# Substitutions in a minibinder against a cyanobacterial DUF4168 protein

The target, a DUF4168 domain-containing protein from Cyanophyceae, presents a mostly helical site where aliphatic side chains lie among glutamates, glutamines and arginines. A binder must cover the nonpolar patches without leaving their polar neighbours stripped of water and unpaired.

Target sequence: MAAPIDRPDADISSIAPPSNSALRPDTNNIPSEKVTQFVNVYLQVVALIERREGELQATETESESLRIQRDIETAAIALIETAGLTRQEYLQLLSLANVDPEFGEQVATLIQETAS

Starting binder, 93 residues: MIERFERIFERLLKLFIKIAKDQGLEELVEIFEEIQEIIRKVFESGSDEEEIEKARKKINEKLDKIPDSSDLLLLLILIYQLFIFIFLRKRRR

Nothing was measured experimentally, and all structures and outcomes here are computed predictions. Each variant was built from, and compared with, the incumbent, meaning the best design up to that point. All substitutions were in the binder.

## N60T and L73T

The N60T/L73T variant was scored against the starting design, and its predicted binding was judged far better. Binder Leu73 had lacked a steady contact, whereas Thr73 lay against target Glu73, Ile77 and Arg87 and hydrogen-bonded to Glu73 through its own backbone. Binder Thr60 settled onto target Val99, which Asn60 had only grazed. Threonine, with a methyl and a hydroxyl, plausibly suited this mixed surface, but the pose also shifted and neither substitution could be credited alone. Both were carried forward.

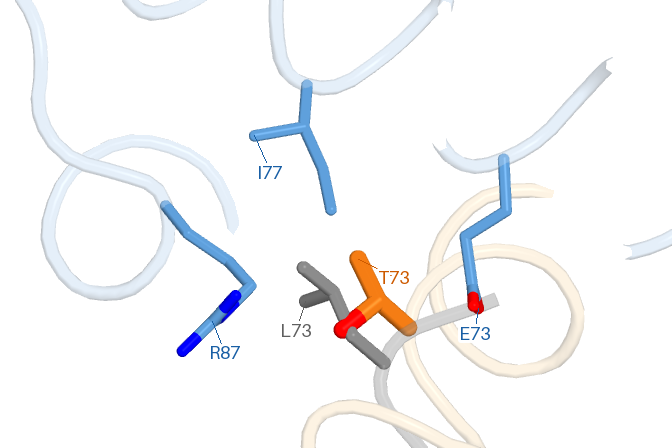
L73T near target Glu73, Ile77 and Arg87, with the old binder laid onto the new pose; the old side chain is gray, the new one orange and target residues blue. Here and below, any dashes link polar atoms that lie close in one sampled model; a bond that most other predictions lack is treated as absent in the text.

## R7L and R11Y

R7L with R11Y merited a look because it impaired predicted binding. Binder Leu7 could not replace the salt bridge from Arg7 to target Glu53. Binder Tyr11 still hydrogen-bonded to target Thr59 and added Ser65, but lost the bonds Arg11 had made to the backbone of Leu56 and Thr59. Removing two positive charges from this acidic region was a likely cost.

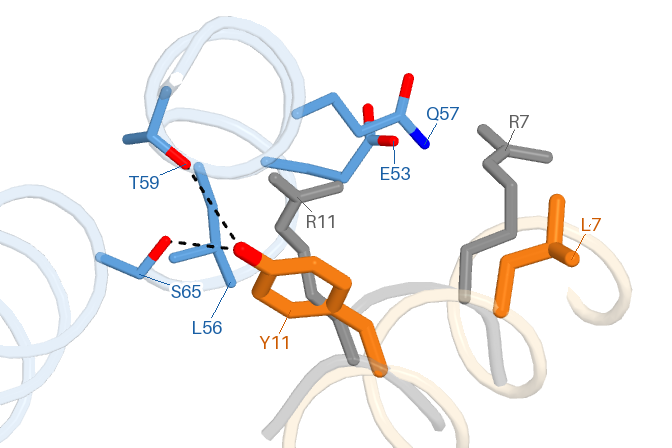
R7L and R11Y with target Glu53, Leu56, Gln57, Thr59 and Ser65.

## L12A and R91I

Scoring L12A with R91I suggested much poorer binding. Binder Ala12 no longer reached target Leu56 and Gln69. Binder Ile91 still touched target Ala108 but lacked the arginine's salt bridge to Glu105 and hydrogen bonds to Thr109 and Gln112. The pose shifted, and either loss could have been responsible.

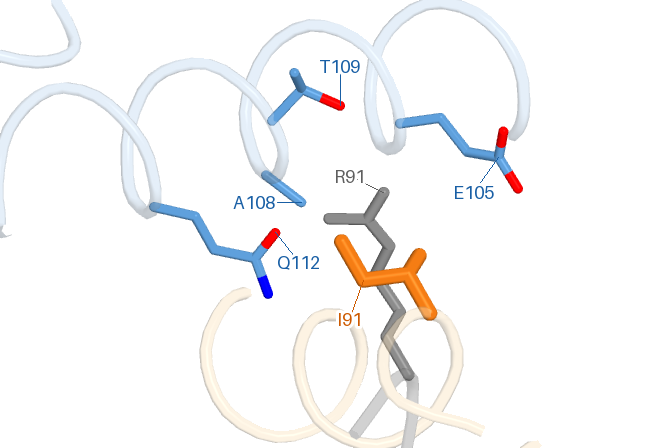
R91I with target Glu105, Ala108, Thr109 and Gln112.

## R7Q and F85K

Against the incumbent, the R7Q/F85K variant was predicted to bind far worse. Neutral Gln7 in the binder gave up the salt bridge to target Glu53. Binder Lys85 contacted target Val46, as Phe85 had, but brought a charge to a nonpolar residue. Both changes were plausible penalties.

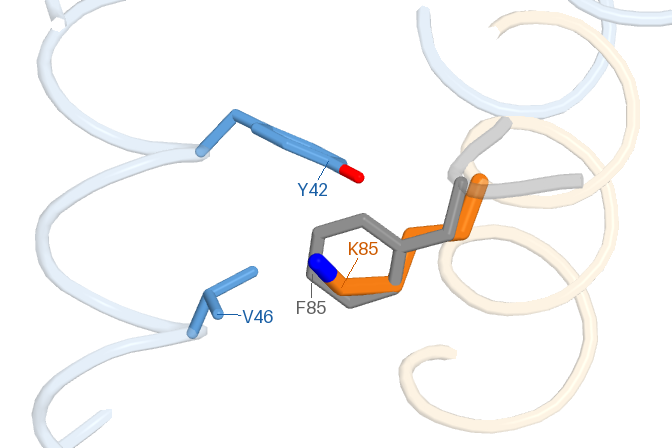
F85K with target Tyr42 and Val46.

## L15F

L15F was notable for greatly weakening modelled binding. Binder Leu15 had rested on target Glu62, Ser65 and Leu66, whereas the phenylalanine met Leu56, Ser65 and Gln69. The salt bridge from binder Arg7 to target Glu53 also disappeared, although Arg11 formed one. The ring apparently did not fit the leucine's seat.

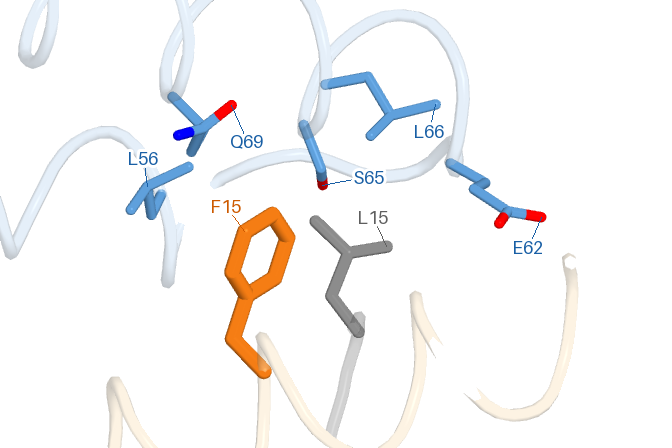
L15F with target Leu56, Glu62, Ser65, Leu66 and Gln69.

## L74F

Scoring L74F pointed to much poorer binding. Like Leu74, binder Phe74 lay against target Ile72 and Glu73, but its backbone hydrogen bond to Glu73 was gone. Binder Arg11 also lost its bonds to target Thr59, suggesting that the extra bulk disturbed the wider interface.

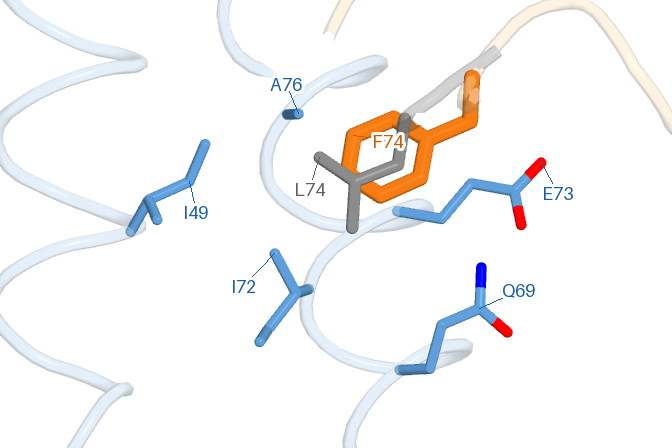
L74F with target Ile49, Gln69, Ile72, Glu73 and Ala76.

## E6Y

The E6Y variant was compared with the incumbent, and its predicted binding was better. Neither residue at binder position 6 held a steady target contact, so direct contacts did not explain the gain. Removing a negative charge near an acidic target may have helped, as may a new hydrogen bond from binder Thr73 to target Arg87. E6Y was retained.

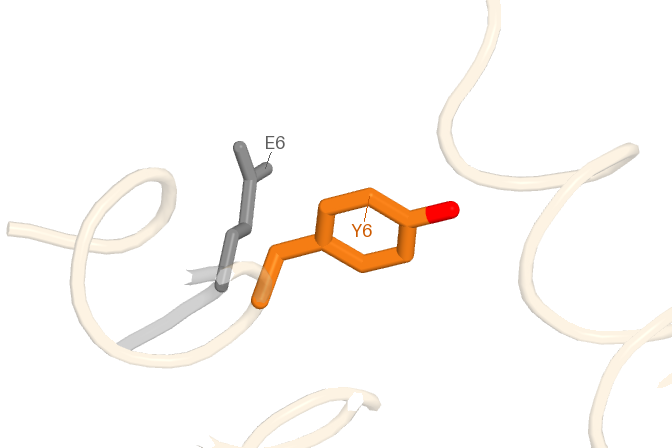
E6Y, with no target residue close enough to be drawn.

## F16L and D68L

F16L with D68L deserved attention because it sharply reduced predicted binding. Binder Leu16 only brushed target Gln69, which Phe16 had covered. In the binder loop, Leu68 forfeited the aspartate's salt bridge to target Arg87 and hydrogen bond to Gln88, gaining only marginal contact with Leu91. Their separate costs were unresolved.

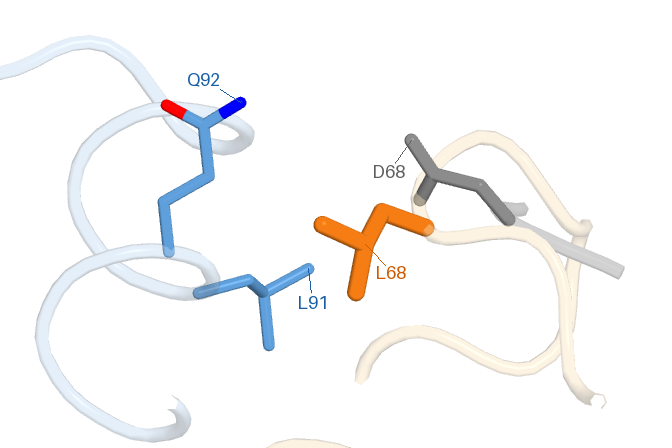
D68L with target Leu91 and Gln92, the old binder laid onto the new pose.

## L74F in the Tyr6 background

Scoring L74F on this incumbent suggested far poorer binding. The ring added contact with target Ala76, but binder residues 73 and 74 both lost their backbone hydrogen bonds to target Glu73. Binder Asp68 also parted from target Arg87. The added packing apparently could not repay these polar losses.

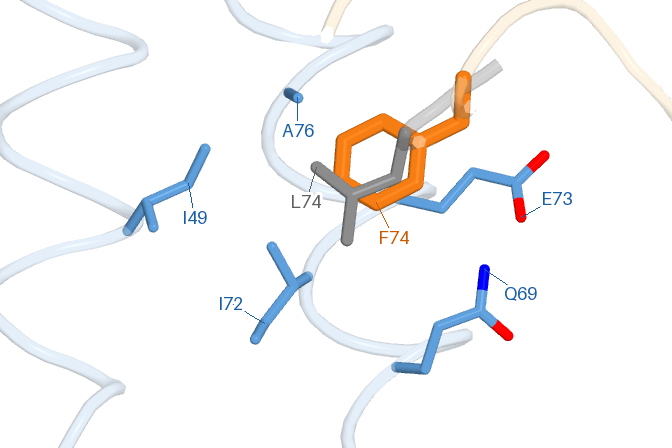
L74F with target Ile49, Gln69, Ile72, Glu73 and Ala76.

## L72A and L74V

When the L72A/L74V variant was scored, its predicted binding was judged far worse. Binder Ala72 lost the leucine's faint contact with target Glu73. Binder Val74 moved from target Ile72 to Ile77 and lacked the backbone bond to Glu73, and the pose shifted. A smaller side chain at 74 thus seemed no remedy, although L72A may have contributed.

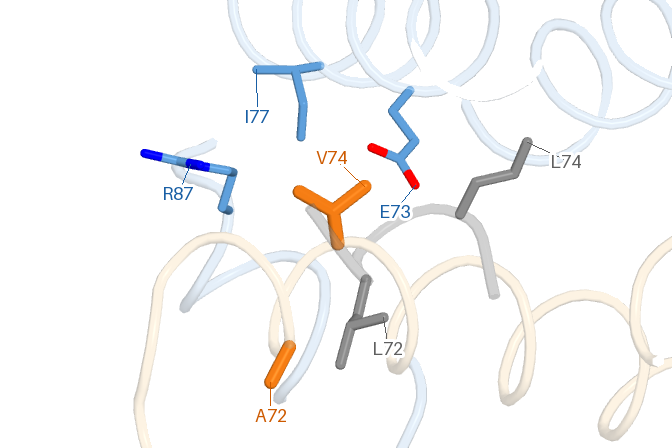
L72A and L74V with target Glu73, Ile77 and Arg87, the old binder laid onto the new pose.

## F5M and T73L

F5M with T73L was of interest because it weakened predicted binding. Binder Met5 preserved the contacts with target Val46 and Ile49. Binder Leu73 kept the threonine's packing and backbone bond and added target Leu91, but had no hydroxyl to offer target Arg87. That arginine also lost its salt bridge with binder Asp68, a possible source of the decline.

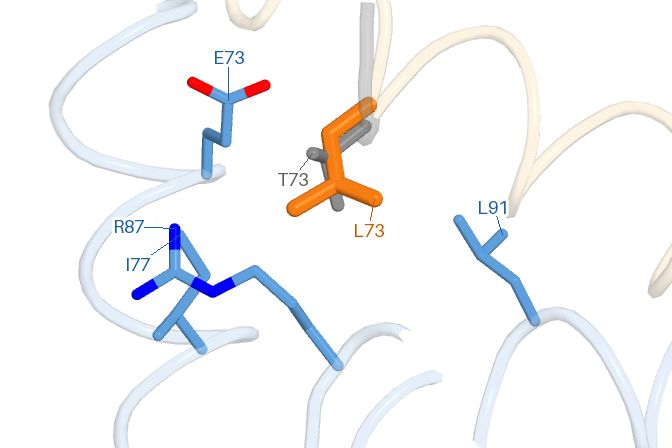
T73L with target Glu73, Ile77, Arg87 and Leu91.

## F5M

Scoring F5M alone suggested essentially unchanged binding, and the incumbent stayed. Binder Met5 touched target Val46 but not Ile49, which binder Ile8 picked up. This tolerance implicated T73L in the preceding decline.

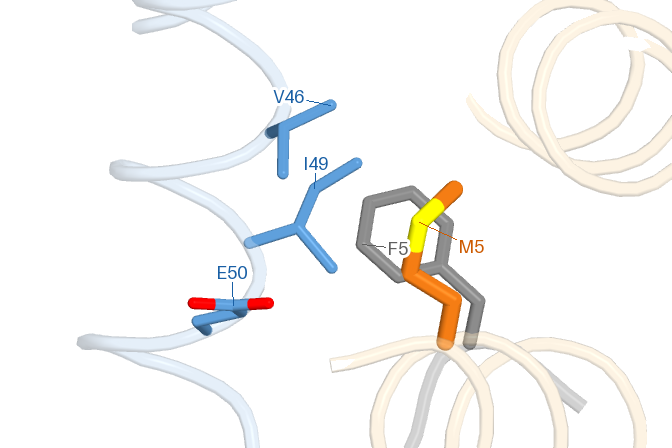
F5M with target Val46, Ile49 and Glu50.

## S70E and T73H

The S70E/T73H variant was predicted to bind far worse than the incumbent. Binder Glu70 formed a salt bridge to target Arg87, which Ser70 had scarcely reached, but the bridge from Asp68 was lost. Binder His73 lay on target Arg87 and Leu91, abandoning Glu73, Ile77 and both of the threonine's hydrogen bonds. Binder Leu74 also lost its backbone bond, so the new ion pair probably replaced little of what was lost.

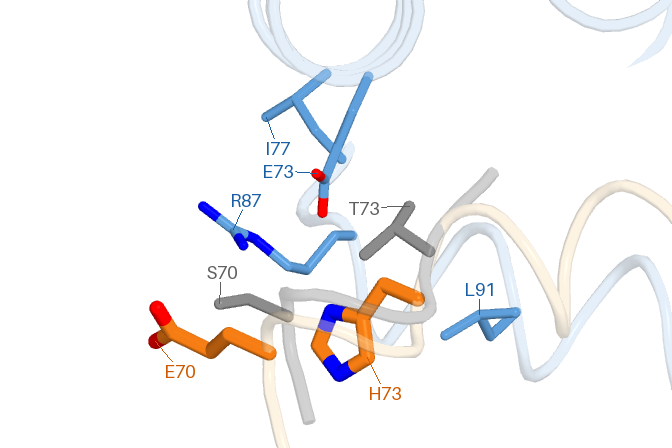
S70E and T73H with target Glu73, Ile77, Arg87 and Leu91.

## Q81A

Q81A was informative because it left predicted binding about the same. Binder Gln81 had contacted target Tyr42 and Leu94 and hydrogen-bonded to Tyr90, while alanine merely grazed Tyr42. Those contacts may only have offset the cost of burying an amide. The incumbent kept Gln81.

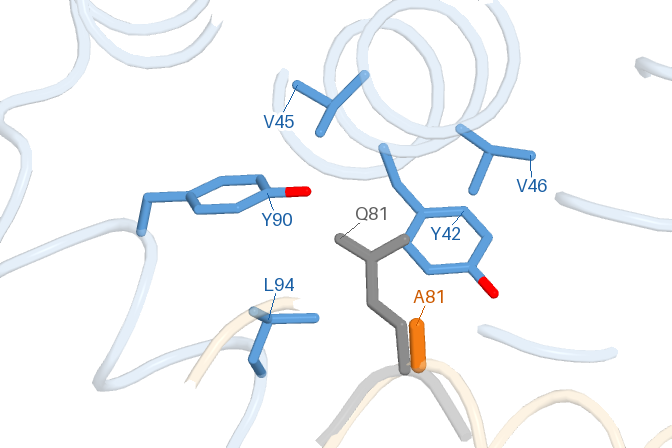
Q81A with target Tyr42, Val45, Val46, Tyr90 and Leu94.

## R11K and F85A

Scoring R11K with F85A suggested better binding. Binder Lys11 reproduced the arginine's contacts, including hydrogen bonds to the backbone of target Leu56, Gln57 and Thr59. Binder Ala85 gave up target Val46 and only skimmed Tyr42, so the aromatic ring was dispensable here. The contacts did not account for the gain. Both substitutions were carried forward.

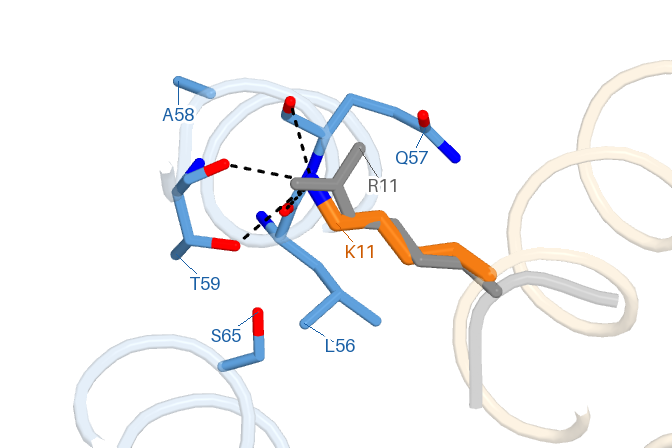
R11K with target Leu56, Gln57, Ala58, Thr59 and Ser65.

## L74F in the Lys11/Ala85 background

Scored against this incumbent, the L74F variant had worse predicted binding. Binder Phe74 reached target Ile49, but binder Leu78 lost that contact, suggesting an exchange rather than a gain. The backbone hydrogen bond to target Glu73 was again absent.

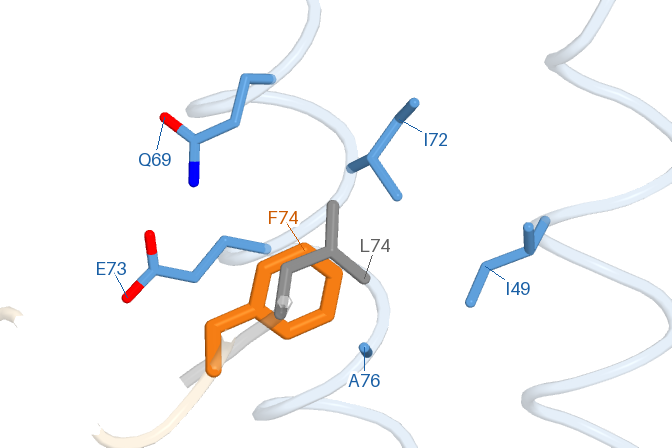
L74F with target Ile49, Gln69, Ile72, Glu73 and Ala76.

## L74F and L88V

L74F with L88V was worth examining because it did not appreciably move predicted binding. Binder Phe74 again took over target Ile49, but this time kept its backbone bond to Glu73. Binder Val88 retained the leucine's contacts with target Ala108, Ile111 and Gln112 and added a backbone hydrogen bond to Gln112. L88V appeared to offset the cost of L74F, but the pair was not adopted.

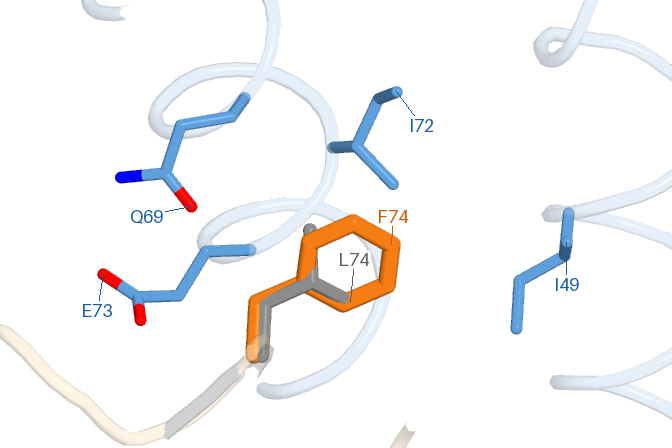
L74F with target Ile49, Gln69, Ile72 and Glu73.

## M1S and F83L

Scoring M1S with F83L indicated better binding. Binder Ser1 hydrogen-bonded through its backbone to target Glu50, which Met1 had hardly touched. Binder Leu83 sat more firmly on target Asn98 than Phe83 had, and binder Arg56 traded its bond to the Asn98 backbone for bonds to that residue's side chain and the Ala97 backbone. Smaller side chains may have allowed a closer approach, although the two were not tested apart. Both were retained.

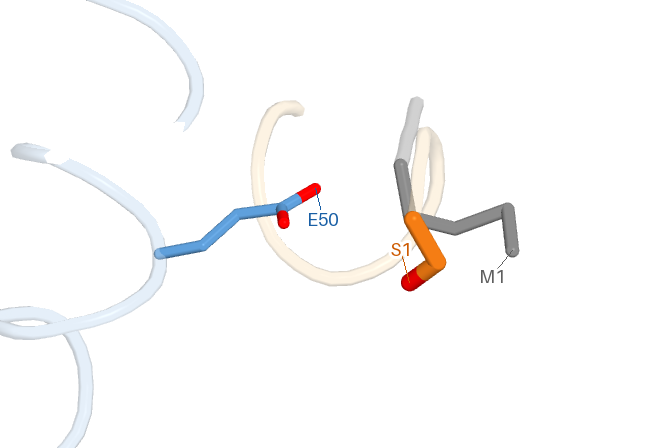
M1S with target Glu50.

## The resulting design

The best design overall combined M1S, E6Y, R11K, N60T, L73T, F83L and F85A. It was predicted to bind far better than the starting design, with a confidently modelled interface.

Final sequence: SIERFYRIFEKLLKLFIKIAKDQGLEELVEIFEEIQEIIRKVFESGSDEEEIEKARKKITEKLDKIPDSSDLTLLLILIYQLLIAIFLRKRRR

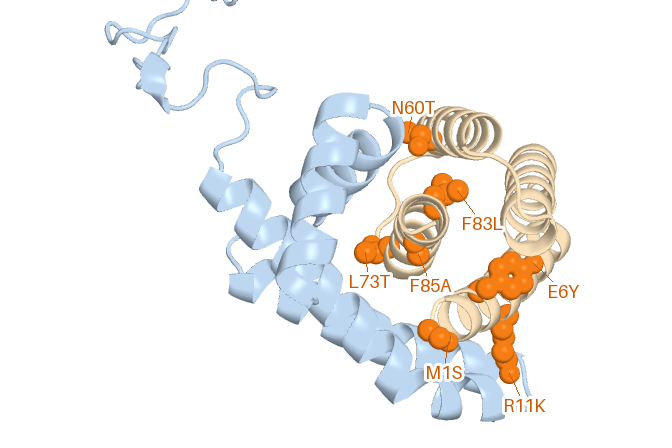
The final complex, with the target pale blue, the binder pale orange and side chains that differ from the start as orange spheres.

## What the predictions favor at this site

The predictions favored a closely fitted binder segment at target Glu73, Ile77 and Arg87: threonine at binder position 73, leucine at 74 with its backbone hydrogen bond intact, and aspartate at 68 to pair with Arg87. On the binder's first helix, they favored Leu15 against target Glu62, Ser65 and Leu66.

Variants that changed two residues at once gave less direct support for binder Leu12 and Phe16 over target Gln69. They also supported positive charges at three binder positions: Arg7 for target Glu53, lysine or arginine at 11 for the backbone around Leu56 to Thr59, and Arg91 for Glu105. Binder positions 5, 81 and 85 were more permissive, accepting methionine, alanine and alanine respectively.

The predictions argued against aromatic bulk at binder positions 15 and 74, larger residues at 73, and trading paired charges for hydrocarbon. Added packing generally did not make up for lost hydrogen bonds and salt bridges.